Target, an ASCH domain-containing protein from Clupeocephala (possibly a single domain of it): MMLLCSMAVQMWCLSFRQPYAGLVLDGVKTVESRWRPLLAPLENRTLAVHIAWRDWEGEEWRAALGGAWGLSAARVQELLESGERFGRGVVAGLVDVGGTWQCPASLPEAELAELQRSAVLIGLEQKHLTRLSNPRWLKGPLKAPGGRDLWTVEIPAELFP

Starting minibinder: QRPPGISEAAYRLFKEAGFTQRQIAAYAVLAILKESDEDYLRVVRRIVREKEGDDDGSASSDQ

In the starting model, the binder's second helix lies along the target's I122, G123 and E125, reaching E109 at one end and an acidic stretch, E57 to E60, at the other. The third helix meets that same stretch and the target's W35, and the binder's tail runs past the target's R34 and R36. All structures and effects on binding described here come from computation, not measurement. Each mutant is compared with the parent, the best design at that point.

## Mutant 1

R46E is expected to reduce affinity. In the parent, R46 of the third helix rests against the target's W56 and E57, hydrogen bonds to the E57 backbone and forms a salt bridge with E60. Glutamate gives up these contacts and puts a negative charge near E57, which probably repels it. The parent stays.

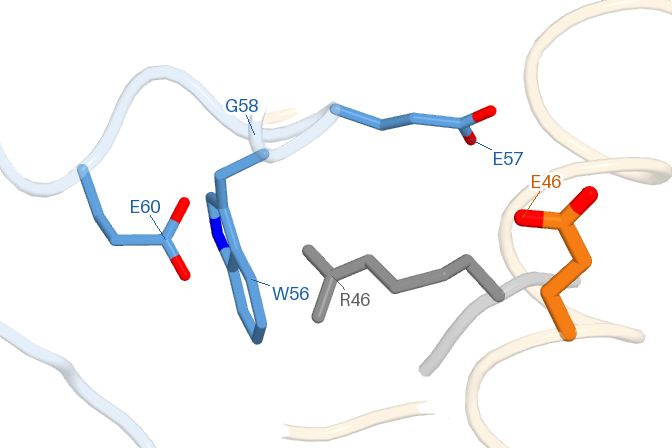
R46E near the target's W56, E57 and E60, with the old side chain gray, the new one orange and target residues blue. Only one of the repeated predictions is pictured each time, with dashes for its possible hydrogen bonds; some don't hold up in repeat predictions, and the text doesn't count them.

## Mutant 2

With L30V, K51Y, D54P and D62A, the design is predicted to bind far more weakly. The parent's L30 sits against the target's E60 and I122, and its K51 against W35, while the tail aspartates make only glancing contact. The mutant cannot be placed reliably on the target, so no single mutation can be blamed.

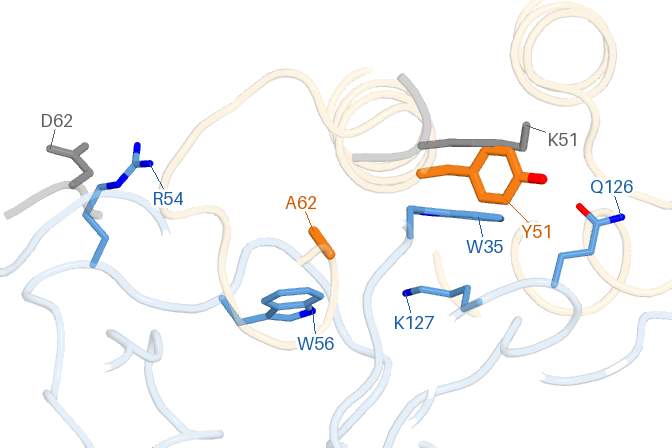
D62A and K51Y, overlaid on the parent's pose, near the target's W35, R54 and W56.

## Mutant 3

K34Y is expected to enhance affinity. The binder's K34, in the loop after the second helix, forms a salt bridge with the target's E59. Tyrosine instead lies against E59 and hydrogen bonds to its backbone, and the binder's D56 gains a salt bridge with the target's R34. A ring held against the surface may be worth more than a flexible, exposed charge pair. This mutant becomes the parent.

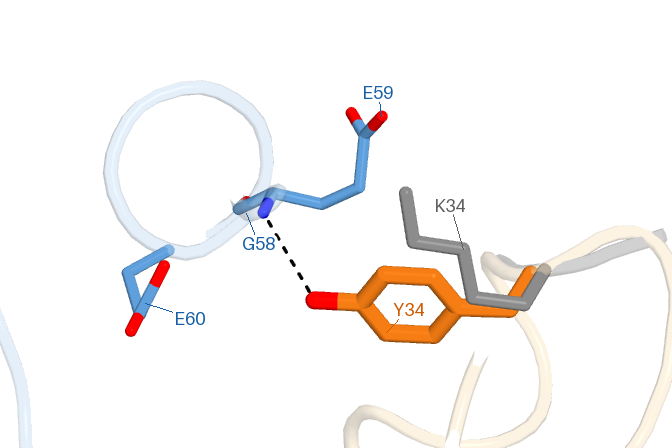
K34Y beside the target's G58, E59 and E60.

## Mutant 4

The combination of L33W, K51M, D56L and D62L ranks far worse. The binder's W33 extends from the target's E59 to R62 and A63, and M51 still touches W35. The losses are mainly in the tail, where D56 gives up its salt bridge and hydrogen bonds to the target's R34–R36 loop, and D62 its bond to the W53 backbone. Both leucines end up near the target's R148. Losing these polar contacts may contribute, though none is tested alone.

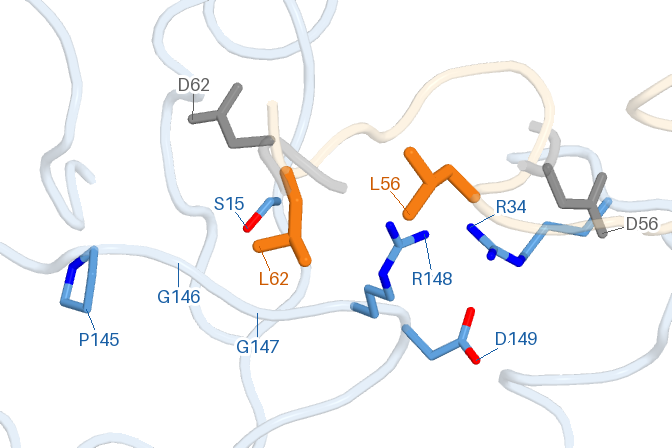
D62L and D56L with the target's R34, G147 and R148.

## Mutant 5

Q23N is predicted to bind more weakly. Q23, on the second helix, hydrogen bonds to the backbone of the target's G123 and E125, and also to Q126. Asparagine is one carbon shorter and retains only the E125 bond. The binder's T20 gains a bond to E125, but both it and G18 lose contact with the target's Q126. The amide seems to need glutamine's reach.

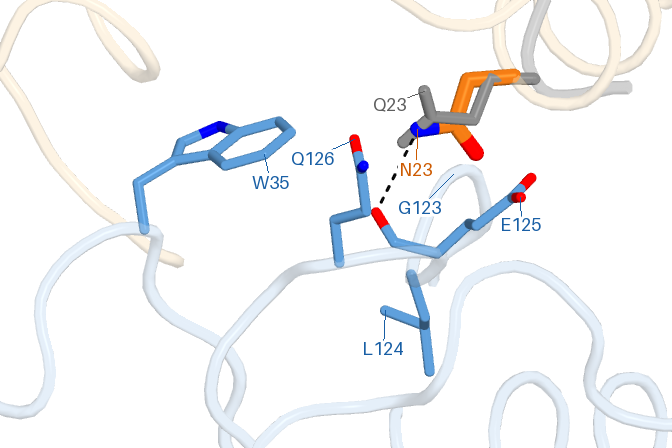
Q23N beside the target's G123, E125 and Q126.

## Mutant 6

L30E, E50Q, K51Q and E52D together are far inferior by the score, and the modelled complex is too uncertain to read. In the parent, E50 and E52 contribute little contact, while K51 touches the target's W35. L30E would set a carboxylate beside the target's E60 and hydrophobic I122, a plausible but unproven cause.

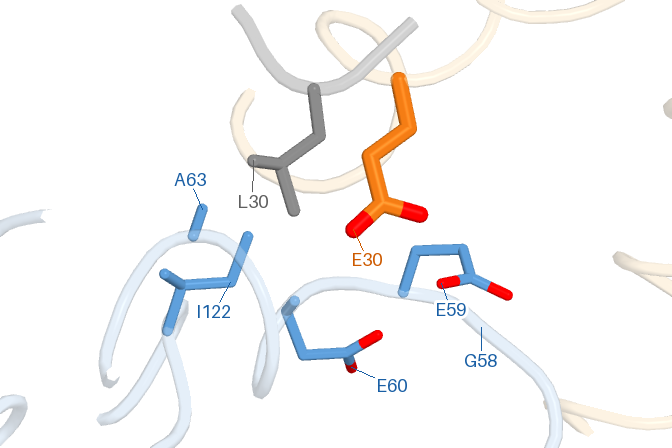
L30E near the target's E59, E60 and I122.

## Mutant 7

L33A with A59L leaves predicted affinity about the same. Alanine at binder position 33 still touches the target's E59, and tail residue 59 shifts from the target's L14 to S15. Neither position appears sensitive to these size changes, unless their effects cancel. The parent is kept.

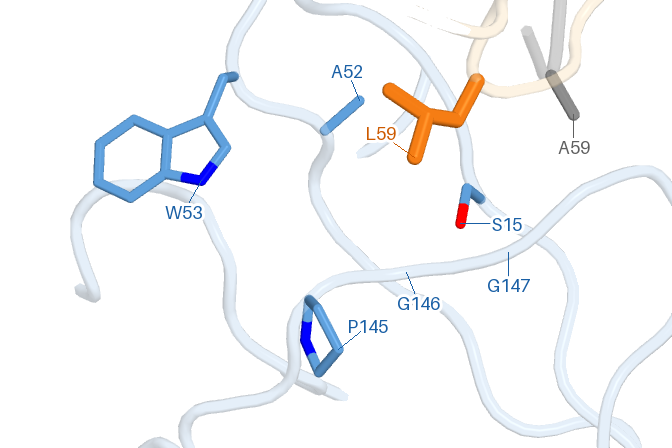
A59L near the target's S15, A52 and W53, with the parent overlaid on the mutant's pose.

## Mutant 8

The double mutant A26V, D55P is expected to be a much weaker binder. Valine on the second helix makes fuller contact with the target's I122, and proline moves tail residue 55 from the edge of R17 onto R148. Other contacts appear too, including a salt bridge from the binder's E50 to the target's K127. However, the binder's G18 and T20 lose the target's Q126, and its R22 loses a bond to the A105 backbone. That end of the interface may be disturbed, but the contacts do not clearly explain so large a drop.

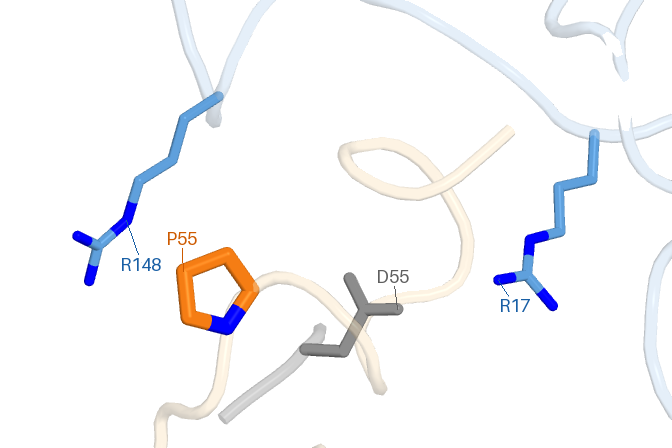
D55P with the target's R17 and R148.

## Mutant 9

Y34W, R46N, E50Y and K51R give a design that ranks far worse. They replace the binder's tyrosine at the target's E59, its arginine at E57 and E60, and its lysine at W35, along with the peripheral E50. No dependable binding arrangement emerges, so the cause remains open.

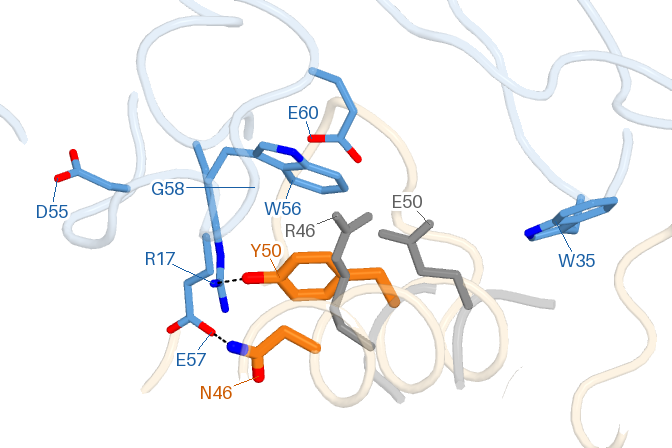
R46N and E50Y near the target's R17, W56, E57 and E60.

## Mutant 10

Combining Q23K, A26F, Y34H and E50A is expected to reduce affinity sharply. The mutant's position on the target is uncertain. Judging from the parent, lysine cannot reproduce the amide bonding of Q23 to the target's G123–Q126 segment, and phenylalanine may crowd the target's I122. The tyrosine at the target's E59 is replaced as well.

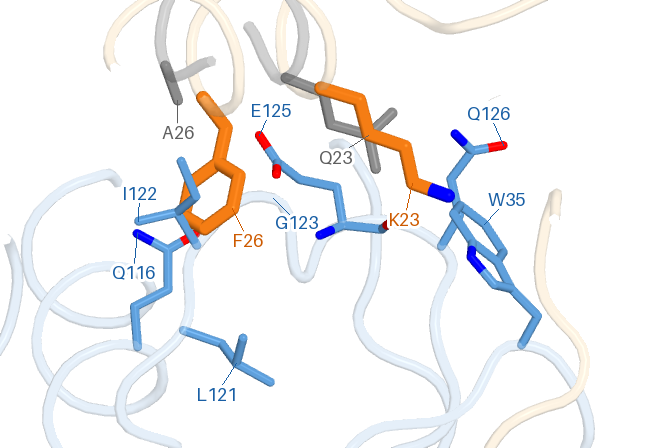
Q23K and A26F, overlaid on the parent's pose, near the target's I122, G123, E125 and Q126.

## Mutant 11

With Y27K, L33A, A59L and D62S, the design is predicted to bind much more weakly. The binder's Y27 covers the target's I122 and G123, whereas lysine turns to the E57 backbone and a salt bridge with E60. The binder shifts: A33 and S62 lose steady contact, L59 moves to the target's R54, and R22 loses its bonds to the target's A105 and L107. Since L33A and A59L are neutral as a pair, suspicion falls on Y27K or D62S.

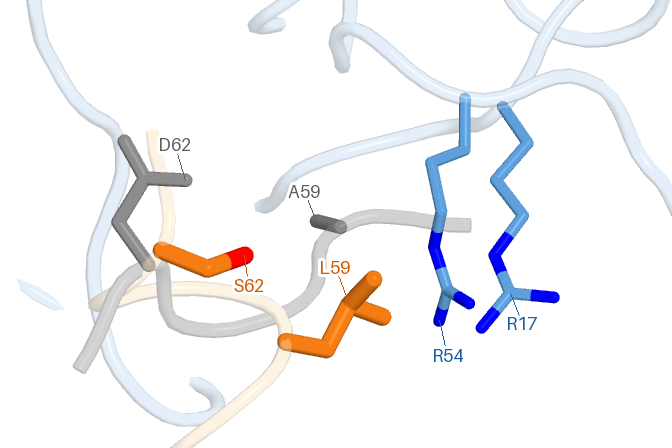
D62S and A59L near the target's R17 and R54, with the parent overlaid on the mutant's pose.

## Mutant 12

The mutant carrying T20S, I32G, Y34F and G57D is inferior by the score. The binder's S20 no longer holds the target's Q126, and F34 stays against E59 but lacks the hydroxyl to bond with its backbone. The binder's D57 touches the target's W56 and L121 but brings negative charge close to E32. Position 32 of the binder makes no steady contact, although glycine could loosen its helix. Any of these may contribute.

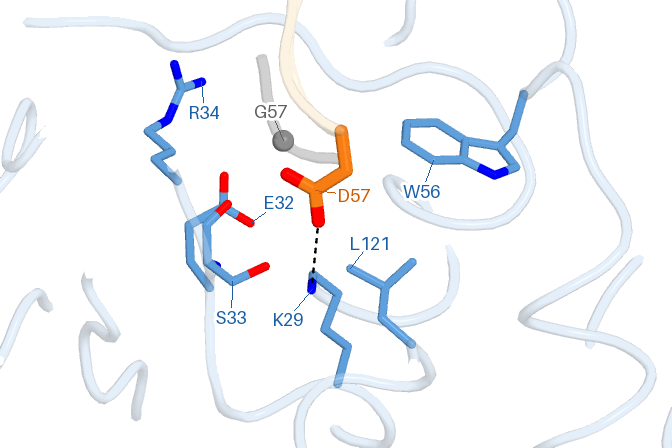
G57D near the target's E32, W56 and L121.

## Mutant 13

R22F, E52D, D56M and S60Q are together expected to make a far weaker binder. R22, on the second helix, forms salt bridges with the target's E109 and E125 and hydrogen bonds to the A105 and L107 backbone. Phenylalanine retains only the packing against L112 and E125, a likely cost. In the tail, M56 keeps just a backbone bond to the target's R34. New bonds from the binder's D55 to the target's W35 and R36, and from Q60 to R17, evidently do not compensate. Binder residue 52 stays out of contact.

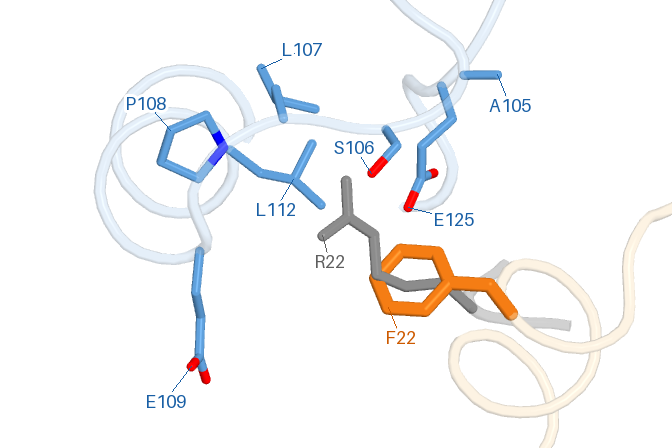
R22F among the target's A105, L107, E109, L112 and E125.

## Mutant 14

With R46Q, I47T, S58D and D62F, the design is predicted to bind more tightly. Locally, the contacts mostly thin out. The binder's Q46 loses the salt bridge to the target's E60, T47 makes no steady contact, D58 trades a bond with E32 for contact with A52, and F62 only grazes R54.

The gain may come from the rest of the third helix, where R42 now pairs with the target's E57, V43 rests against E57, and E50 pairs with the target's R17. No one mutation can be credited, but arginine at 46 is dispensable in this setting. All four mutations pass into the new parent.

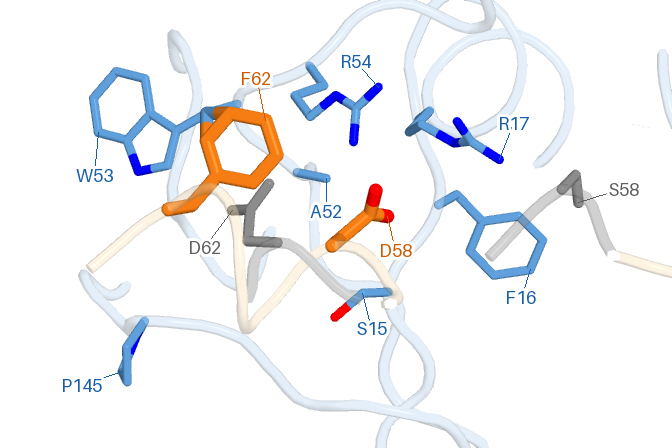
S58D and D62F near the target's R17, A52 and R54, with the previous parent overlaid on the mutant's pose.

## Mutant 15

The set L30M, K51P, D55H and S61N ranks far worse and yields no trustworthy model of the complex. The parent's D55 and S61 have little or no contact, while L30 lies against the target's E60 and I122, and K51 against W35. Proline could distort the third helix at 51, although that is only an inference.

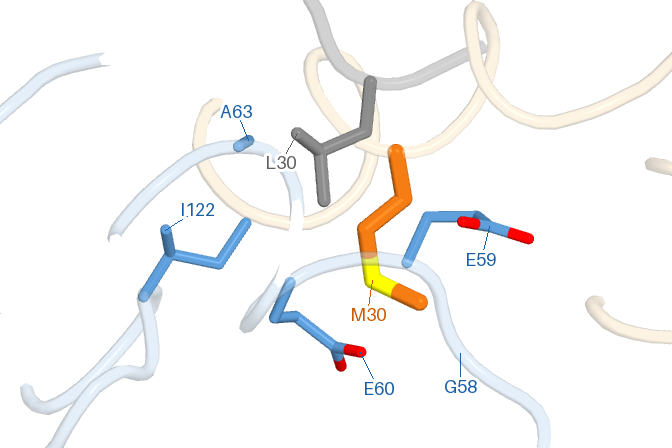
L30M, overlaid on the parent's pose, near the target's E60, A63 and I122.

## Mutant 16

Q23N, now on the current parent, is expected to reduce affinity. Here asparagine keeps the bonds to the backbone of the target's G123 and E125. As in mutant 5, however, both it and the binder's G18 lose their bonds to the target's Q126. That shared loss points to Q126 as the reason the longer amide is preferred.

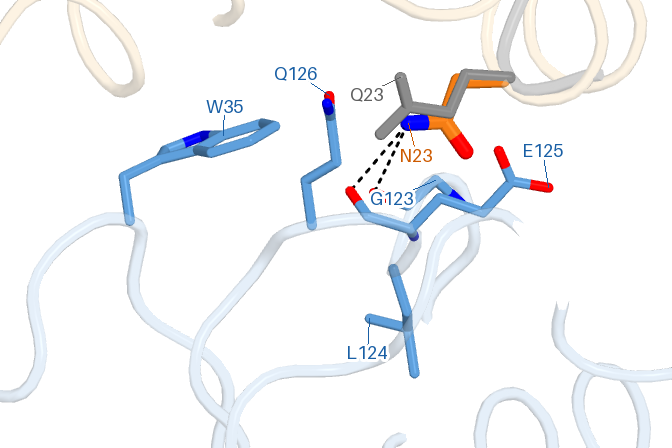
Q23N with the target's G123, L124, E125 and Q126.

## Mutant 17

F19W with L30I is expected to be a stronger binder. Tryptophan, in the loop before the second helix, offers the target's W35 a larger ring. Isoleucine keeps the leucine's contacts with the target's E60 and I122 and adds A63. New hydrogen bonds also join the binder's Q23, Y27 and Q46 to the target's E125, E60 and E57, respectively. A snugger fit is a plausible explanation, though the two mutations are not separated. Both are carried forward.

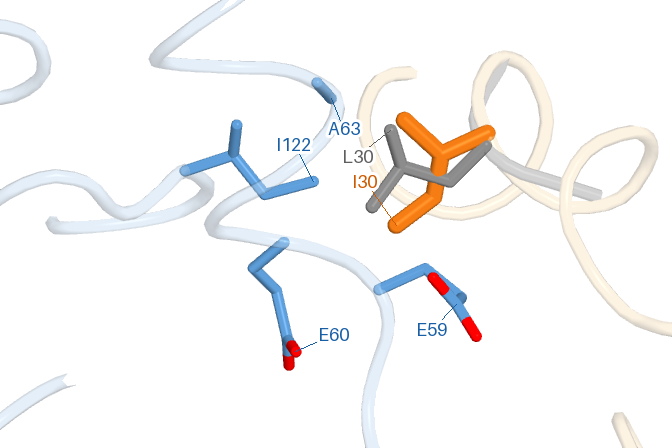
L30I among the target's E60, A63 and I122.

## Mutant 18

R22H, L33M, K51R and E52Q together are predicted to bind far more weakly, with no reliable placement on the target. Histidine is short and mostly uncharged, so it is unlikely to replace the salt bridges from R22 to the target's E109 and E125. The parent's L33 touches the target's E59 and A63, and its K51 and E52 lie by R36, so those mutations may matter too. The parent stays.

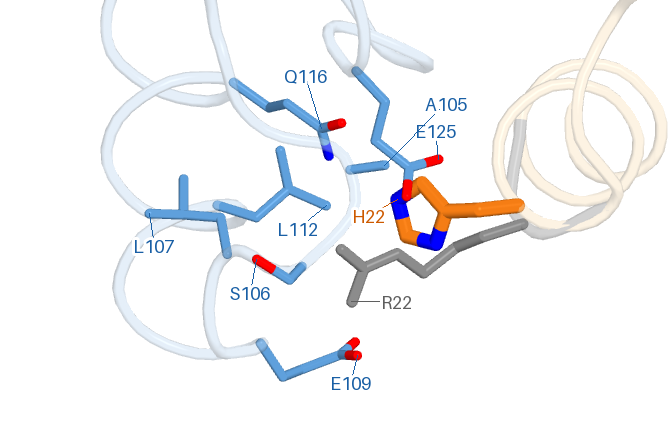
R22H, overlaid on the parent's pose, near the target's L107, E109 and E125.

## The final design

The best design is mutant 17, which carries F19W, L30I, K34Y, R46Q, I47T, S58D and D62F. It ranks far better than the starting design, and its interface is modelled with confidence.

Final sequence: QRPPGISEAAYRLFKEAGWTQRQIAAYAVIAILYESDEDYLRVVRQTVREKEGDDDGDASSFQ

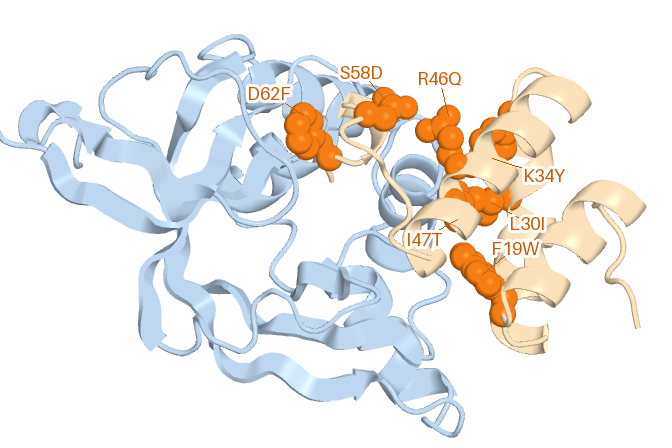
The final complex, with the target pale blue, the binder pale orange and side chains that differ from the start as orange spheres.

## What the target wants

The predictions favor a second helix anchored by polar side chains at one end. The binder's R22 reaches the target's E109, E125 and nearby backbone, and Q23 spans G123 to Q126, supported by G18 and T20. Further along, they favor a small residue at binder position 26, tyrosine at 27 and isoleucine or leucine at 30 around the target's I122. Tyrosine at 34 is preferred to lysine against the target's E59, while position 33 appears more tolerant.

On the third helix, the best model pairs the binder's R42 and neutral Q46 with the target's E57, and its E50 with the target's R17. The target's W35 is met by an aromatic residue at binder position 19 and by K51. Tail contacts vary between models and are a less certain guide.

The clearest things to avoid are glutamate at binder position 46 and shortening Q23 to asparagine, as each ranks worse alone. Every mutant that replaces R22 or K51 ranks far worse, but always with other mutations present, so keeping those residues is prudent rather than proven necessary.